The target was GDP-mannose pyrophosphatase from Betaproteobacteria.

Target sequence: MSTATSGASRGCSPPKGLPVADEGKSADFSETSIDSEPVFDGVLLHVRRDTVLLPGGRRATREYIRHPGAAMIIAMPDPGTIVLERQFRFPLARHFIELPAGKIDPGEDALATARRELREECGYAARHWRHLATLHPCISYSDERIELYLAEGLTHVGDALDEDEFLEVMTVPLAQALDWVRDGTITEAKAVTGLLWAEKIRKGEW

Starting minibinder sequence: MRPEAEEVLRKARRFARKFVDRNAGDLGRMNPAERARSFVKALRERLEELKTGLSGAELEEVIARALELFRAYTQ

Here is the predicted structure of the unmutated complex.
Amino acid sequence: MSTATSGASRGCSPPKGLPVADEGKSADFSETSIDSEPVFDGVLLHVRRDTVLLPGGRRATREYIRHPGAAMIIAMPDPGTIVLERQFRFPLARHFIELPAGKIDPGEDALATARRELREECGYAARHWRHLATLHPCISYSDERIELYLAEGLTHVGDALDEDEFLEVMTVPLAQALDWVRDGTITEAKAVTGLLWAEKIRKGEW
Amino acid sequence: MRPEAEEVLRKARRFARKFVDRNAGDLGRMNPAERARSFVKALRERLEELKTGLSGAELEEVIARALELFRAYTQ
Repeated sequence: MSTATSGASRGCSPPKGLPVADEGKSADFSETSIDSEPVFDGVLLHVRRDTVLLPGGRRATREYIRHPGAAMIIAMPDPGTIVLERQFRFPLARHFIELPAGKIDPGEDALATARRELREECGYAARHWRHLATLHPCISYSDERIELYLAEGLTHVGDALDEDEFLEVMTVPLAQALDWVRDGTITEAKAVTGLLWAEKIRKGEW
Repeated sequence: MRPEAEEVLRKARRFARKFVDRNAGDLGRMNPAERARSFVKALRERLEELKTGLSGAELEEVIARALELFRAYTQ
């Protein structure tokens, strides 16, 4: 987990309560890339293969996908309601209910992305923004990160969807969204995480 | 840029992001010049459908700036 430390042991020092926060006493399982090559470099997917040096000196191969990162928004028009989206996702050939989200443009910071996506997908501006977390949804094969934001004080600023956009936007009671998590209607991992986080915020616990 | 042109630019940049996502397979089989031509053709058709009312100079600036974003995503 802790990959930022150099190859030293000892002293030999993240969030409160994590077992690996005591870095000086934890074993270092870092792998060092010694060669990296593209395997598939398309427009959407950027797949690489590295030769890495393992702890103990043996070599191995790691395949992974580079990703530009994304922002996701818990947008709450009031403390008891939340904005959701429904769209078709081809790889699973199903519709999913999700929180508003989008990729970070090159050179754009994540808050700017979040503001842009909320405006463009949902037609809202928000007066209050708070960064909640960086989430890593696919750590075994991608560096994808999701910057999670809370947006409050929403004002409707337009009907932004074009006629060729196949996205349904809805505002629902948070309790209803949580029922959908509970009964398996919502299974998209970022949405599940964000909805549970929203409930913690609503209850004053986070 | 005028507020009306800024709004069209926002839509054009959104179109660029969607175009990349929706056409990634086809674009992957093209060289950069072919990608740009394909994108610009589609964007012009979209902007004509929107009946933007922009001057020719404003329209060309919108296309150029949307193309910059498209290239950043496809290179």

All structures and binding effects described here were predicted by computation rather than measured.

## Variant 1: R14K and R46K

Together, R14K in helix 1 and R46K in helix 2 were predicted to boost binding. Lys14 kept the arginine's contacts with the target's Glu120 and Glu165 and added a hydrogen bond to the backbone of Ala160. Lys46 only grazed the target's Asp162, where Arg46 had formed a salt bridge. Neither substitution could be credited alone, and both entered the baseline.

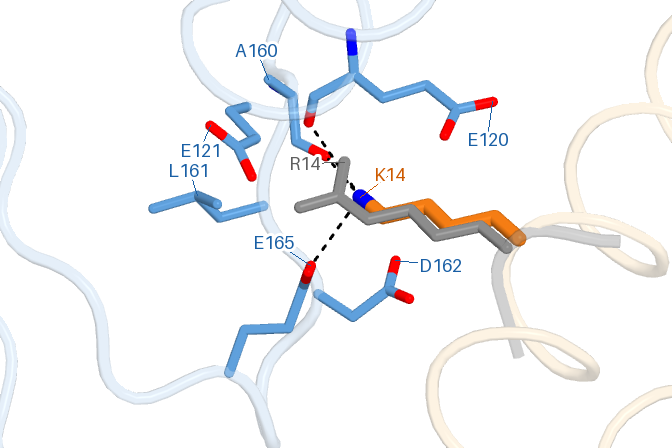
R14K near target Glu120, Ala160 and Glu165, with the old side chain gray, the new one orange and target residues blue. Each close-up shows one of several predicted models, with close polar atoms joined by dashes; the text follows the consensus of the predictions, so the two can differ.

## Variant 2: G28T

The modelled interface improved with G28T in helix 1. Glycine had hardly reached the target's Val43, whereas threonine hydrogen-bonded to its backbone and rested against neighbouring Gly42. A small side chain offering both a hydroxyl and a methyl probably suited this loop. Thr28 was carried forward.

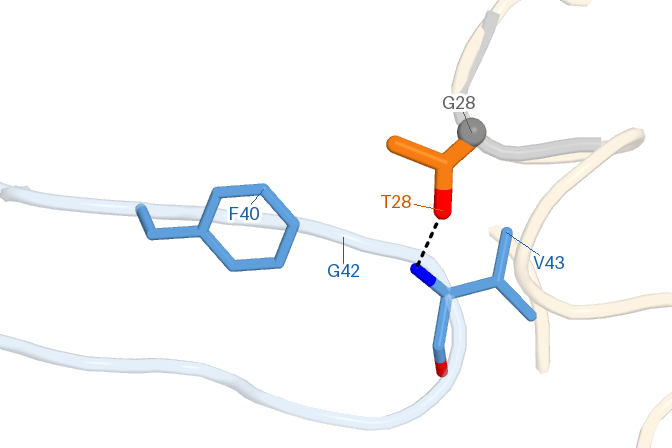
G28T beside target Phe40, Gly42 and Val43.

## Variant 3: K18H

K18H in helix 1 was predicted to be harmless, without advancing the baseline. Histidine still lay against the target's Glu165 but lacked lysine's salt bridge to it, suggesting that this charge pair contributed little.

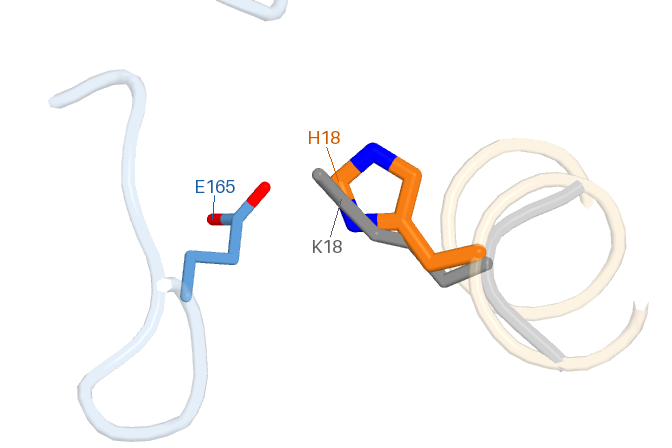
K18H beside target Glu165.

## Variant 4: R10Y and R17L

Combining R10Y and R17L in helix 1 was predicted to destabilize the complex severely. Arg10 had leaned on the target's Arg119, while Arg17 had bridged its Asp105 and Glu120. The variant could not be placed reliably, so its contacts were unknown. Leucine cannot form those salt bridges, a plausible cause, although either substitution could have been responsible.

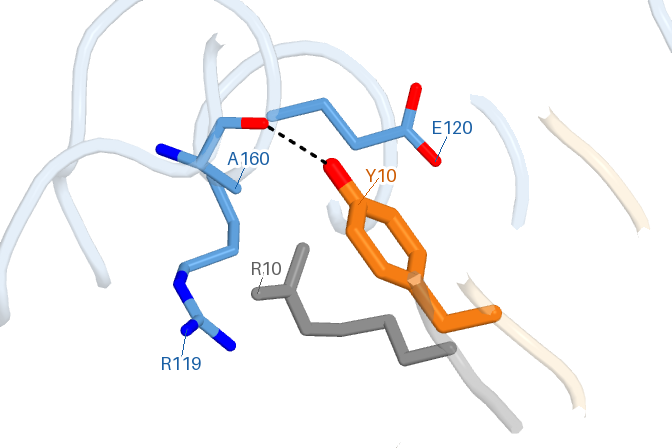
R10Y with target Arg119, Glu120 and Ala160.

## Variant 5: R17Q

On its own, R17Q was predicted to diminish binding sharply. Neutral glutamine merely brushed the target's Asp105, Arg116 and Glu120, giving up both salt bridges and the packing against Arg116. The binder's Lys14 also shifted toward target Glu117 and Glu121. Arg17 thus appeared to anchor helix 1 between a target loop and helix.

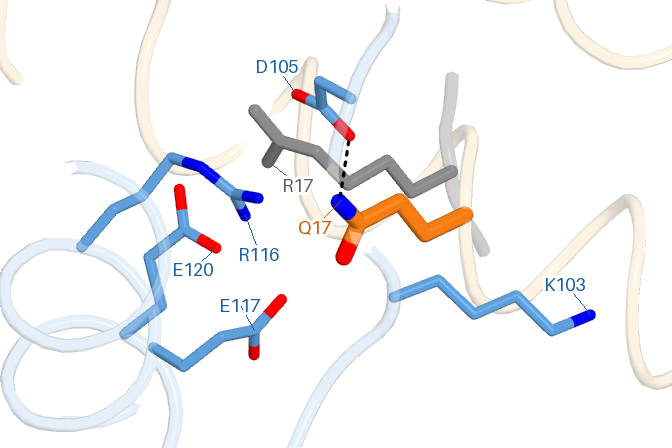
R17Q among target Asp105, Arg116 and Glu120.

## Variant 6: L59V and A64R

The helix 3 pair L59V and A64R left predicted binding essentially unchanged and was not kept. Neither position made a lasting target contact before or after, which probably explained the tolerance. The binder's Glu49 came near the like-charged target Glu163 without evident cost.

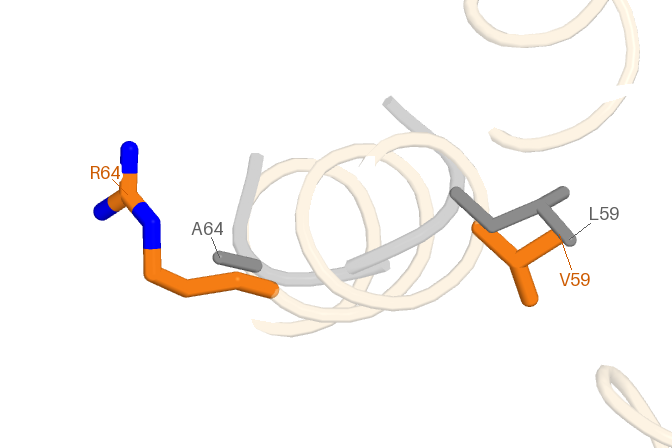
L59V and A64R, with no target residue close enough to draw.

## Variant 7: R22L

R22L in helix 1 was predicted to be neutral, and the baseline stood. Leucine gave up arginine's salt bridge and backbone hydrogen bond to the target's Asp164, and the bridge from binder Asp21 to target Lys103 also disappeared. These links seemed dispensable, perhaps because water competes well for such polar groups.

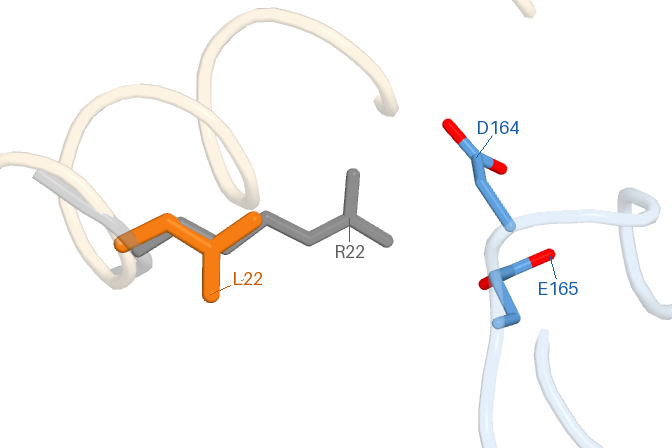
R22L near target Asp164 and Glu165.

## Variant 8: K14I and L27Q

K14I with L27Q, both in helix 1, was predicted to be very harmful. No trustworthy bound arrangement emerged. Isoleucine removed the charge facing the target's Glu120 and Glu165, while glutamine put a polar group where leucine had covered its Val43. The two effects could not be separated.

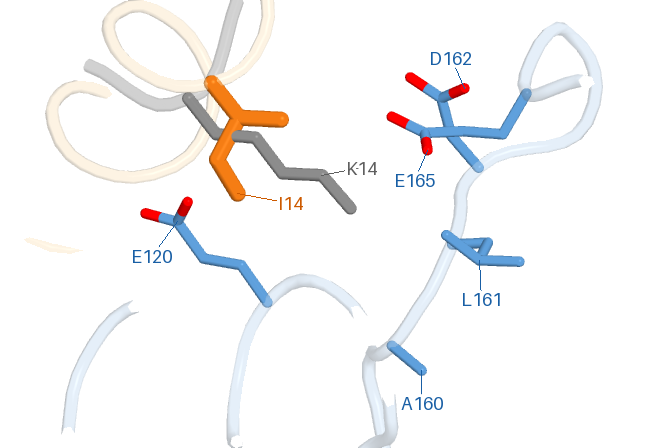
K14I near target Glu120, Ala160 and Glu165.

## Variant 9: R17K

The modelled interface deteriorated greatly with R17K. Lysine retained the salt bridge to the target's Glu120 but lost Asp105, and it stayed near the positive Arg116 without packing against it. Charge alone was apparently insufficient: arginine's longer reach and broad guanidinium group probably let it engage both acids at once.

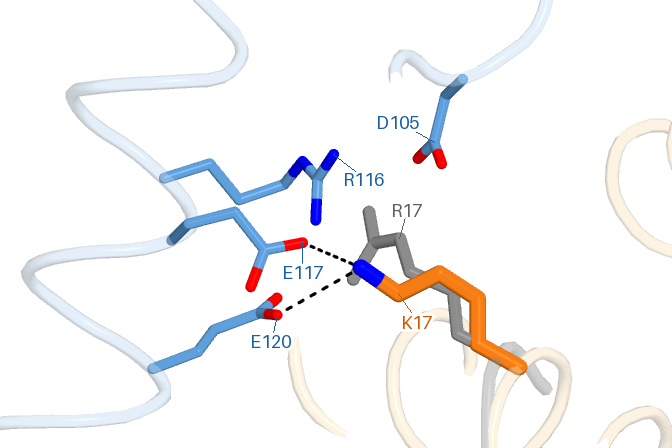
R17K among target Asp105, Arg116 and Glu120.

## Variant 10: K14E and L69K

Pairing K14E in helix 1 with L69K in helix 3 was predicted to diminish binding. Glu14 brought a negative charge beside the target's Glu120 and lost lysine's hydrogen bonds and Glu165 salt bridge. Lys69 only skimmed the target's Asp105, against which leucine had sat. Either change could have hurt, and new packing around target Leu161 evidently did not compensate.

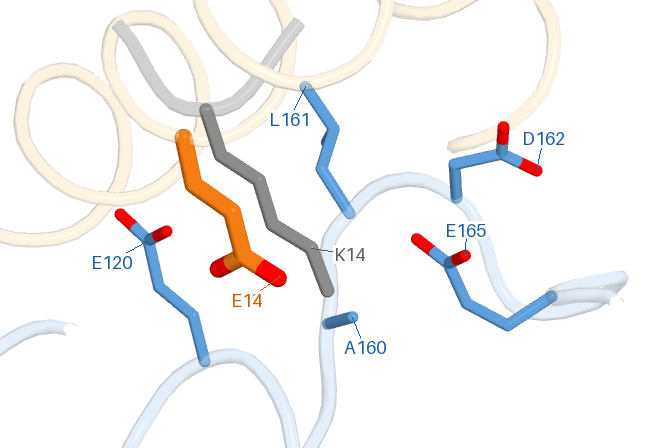
K14E near target Glu120, Ala160, Leu161 and Glu165.

## Variant 11: R17W and A24N

A large predicted destabilization followed R17W and A24N in helix 1. Tryptophan lay against the target's Lys103 instead of bridging Asp105 and Glu120, and Asn24 met target Leu44 where alanine had met Val43. Given the earlier single substitutions, losing Arg17 was probably enough, leaving the effect of Asn24 unresolved.

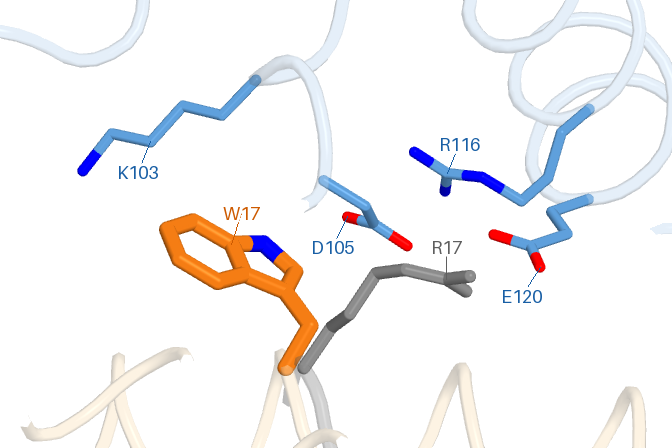
R17W with target Lys103, Asp105, Arg116 and Glu120.

## Variant 12: A72Y

A72Y in helix 3 was predicted to be harmful. Tyrosine contacted the target's Pro106, as alanine had, so the added bulk found no new partner. Binder Asp21 lost its bridge to target Lys103, but that had been tolerated with R22L, and the contacts offered no clear explanation.

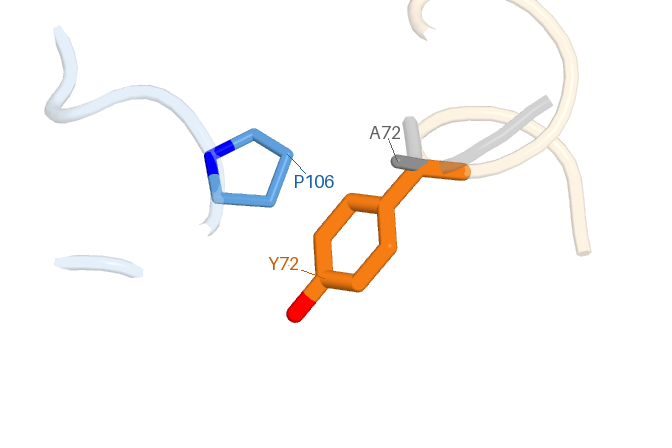
A72Y beside target Pro106.

## Variant 13: K14Q

Predicted binding held steady with K14Q, so Lys14 stayed. Glutamine preserved the packing against the target's Glu120 while dropping the backbone hydrogen bonds and the Glu165 salt bridge. A positive charge therefore seemed unnecessary here, and its loss alone was unlikely to explain variants 8 and 10.

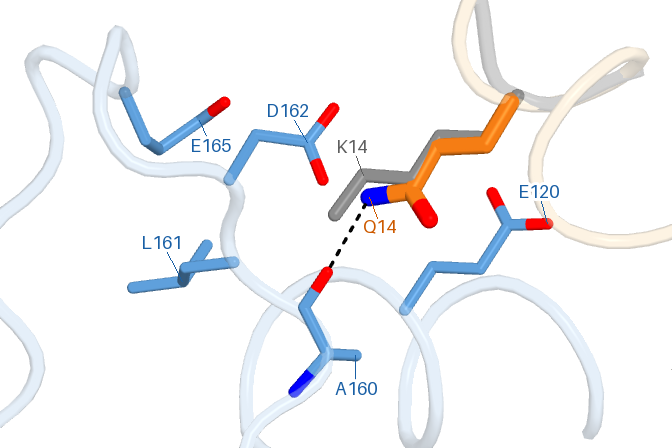
K14Q near target Glu120, Ala160 and Glu165.

## Variant 14: L69V

L69V was predicted to destabilize the complex strongly. The shorter valine no longer reached the target's Asp105, and binder Arg13 lost its salt bridge to the same residue. Valine also branches close to the backbone and favors helices less than leucine, so it may have disturbed how helix 3 sat.

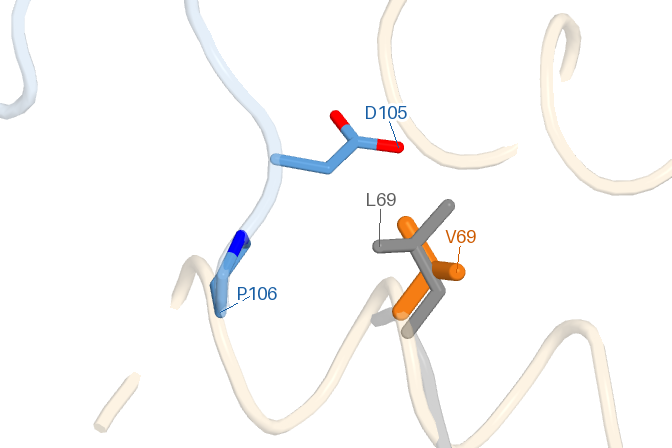
L69V near target Asp105 and Pro106.

## Variant 15: R17H and R35M

With R17H and R35M, the modelled interface deteriorated badly. Histidine hydrogen-bonded to the target's Asp105 but replaced neither of arginine's salt bridges. Binder Tyr73 also let go of Asp105, and binder Leu27 of target Val43. Position 35 in helix 2 scarcely met Val43 with either side chain, making His17 the likelier cause.

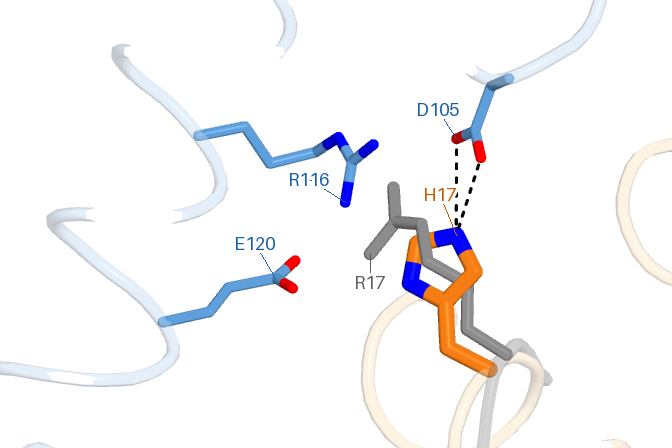
R17H among target Asp105, Arg116 and Glu120.

## Variant 16: T28I

T28I was predicted to diminish binding. Isoleucine still touched the target's Gly42 but, lacking a hydroxyl, lost the hydrogen bond to the Val43 backbone. That suggested threonine's advantage over both glycine and isoleucine lay in this bond, although other helix 1 contacts also rearranged.

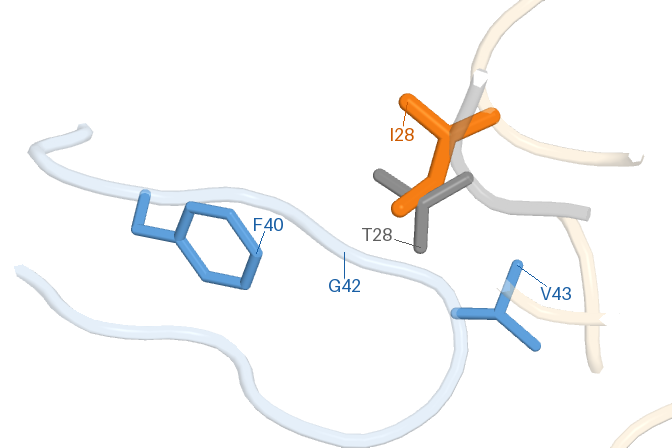
T28I beside target Phe40, Gly42 and Val43.

## Variant 17: K14Y

K14Y was predicted to be harmless but was not adopted. Tyrosine lay against the target's Glu120 and Leu161 without lysine's polar contacts, while binder Lys18 gained a bridge to target Glu121. Binder Leu69 lost its contact with target Asp105, hinting that the L69V penalty involved more than that contact.

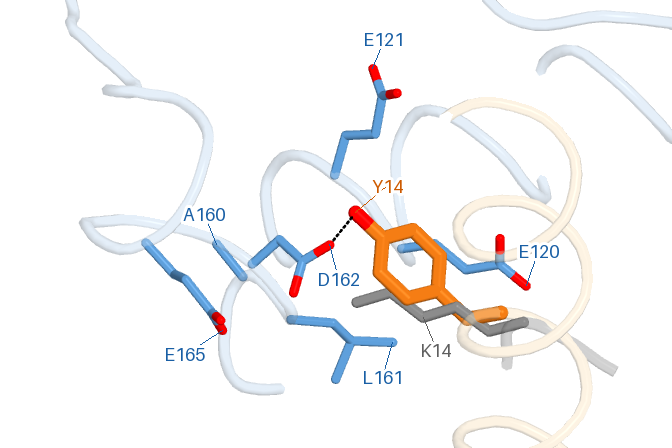
K14Y near target Glu120, Glu121 and Leu161.

## Variant 18: Y73K

Y73K in helix 3 was predicted to stabilize the complex and joined the baseline. Lysine replaced tyrosine's hydrogen bond and packing at the target's Asp105 with a salt bridge, while still resting on Pro106. This pairing apparently outweighed losing the links from binder Arg13 to Asp105 and from binder Lys14 to target Ala160.

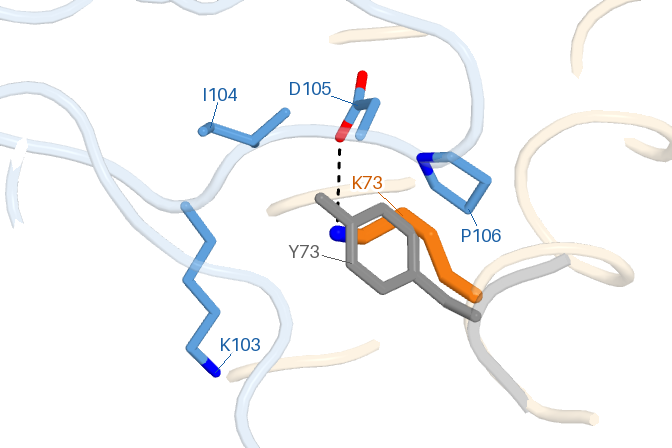
Y73K beside target Asp105 and Pro106.

## The final design

The best design carried R14K, G28T, R46K and Y73K. It was predicted to bind far better than the starting design, with a confidently modelled interface.

Final sequence: MRPEAEEVLRKARKFARKFVDRNAGDLTRMNPAERARSFVKALREKLEELKTGLSGAELEEVIARALELFRAKTQ

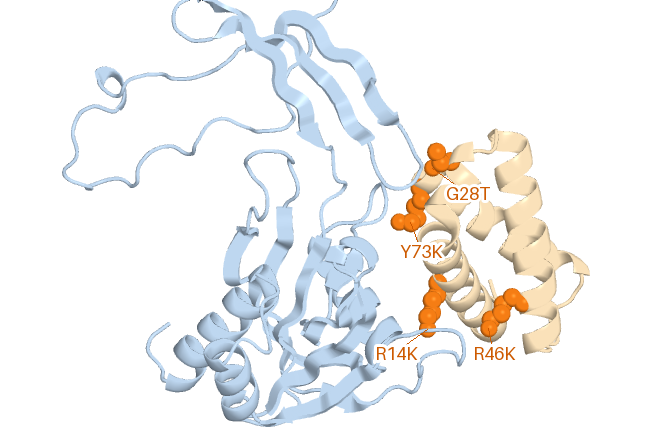
The final complex, with the target pale blue, the binder pale orange and the R14K, G28T, R46K and Y73K side chains as orange spheres.

Above all, the predictions favored arginine at binder position 17, spanning the target's Asp105 and Glu120. Every variant that replaced it fared far worse, even with lysine. Around target Asp105 and Pro106, they preferred a binder with positive Lys73, small Ala72 and leucine rather than valine at 69. At the target's Gly42–Val43 loop, they favored the hydrogen-bonding Thr28, accompanied by packing from binder Ala24, Leu27 and Thr74, whose individual contributions were not isolated.

Binder positions 14, 18 and 22 were more forgiving, each giving up a salt bridge without predicted cost. The changes to avoid, by these predictions, were replacing Arg17, shortening Leu69, putting a bulky ring at 72 and removing the hydroxyl at 28. Glutamate or isoleucine at 14 and glutamine at 27 remained suspect, having appeared only in paired substitutions.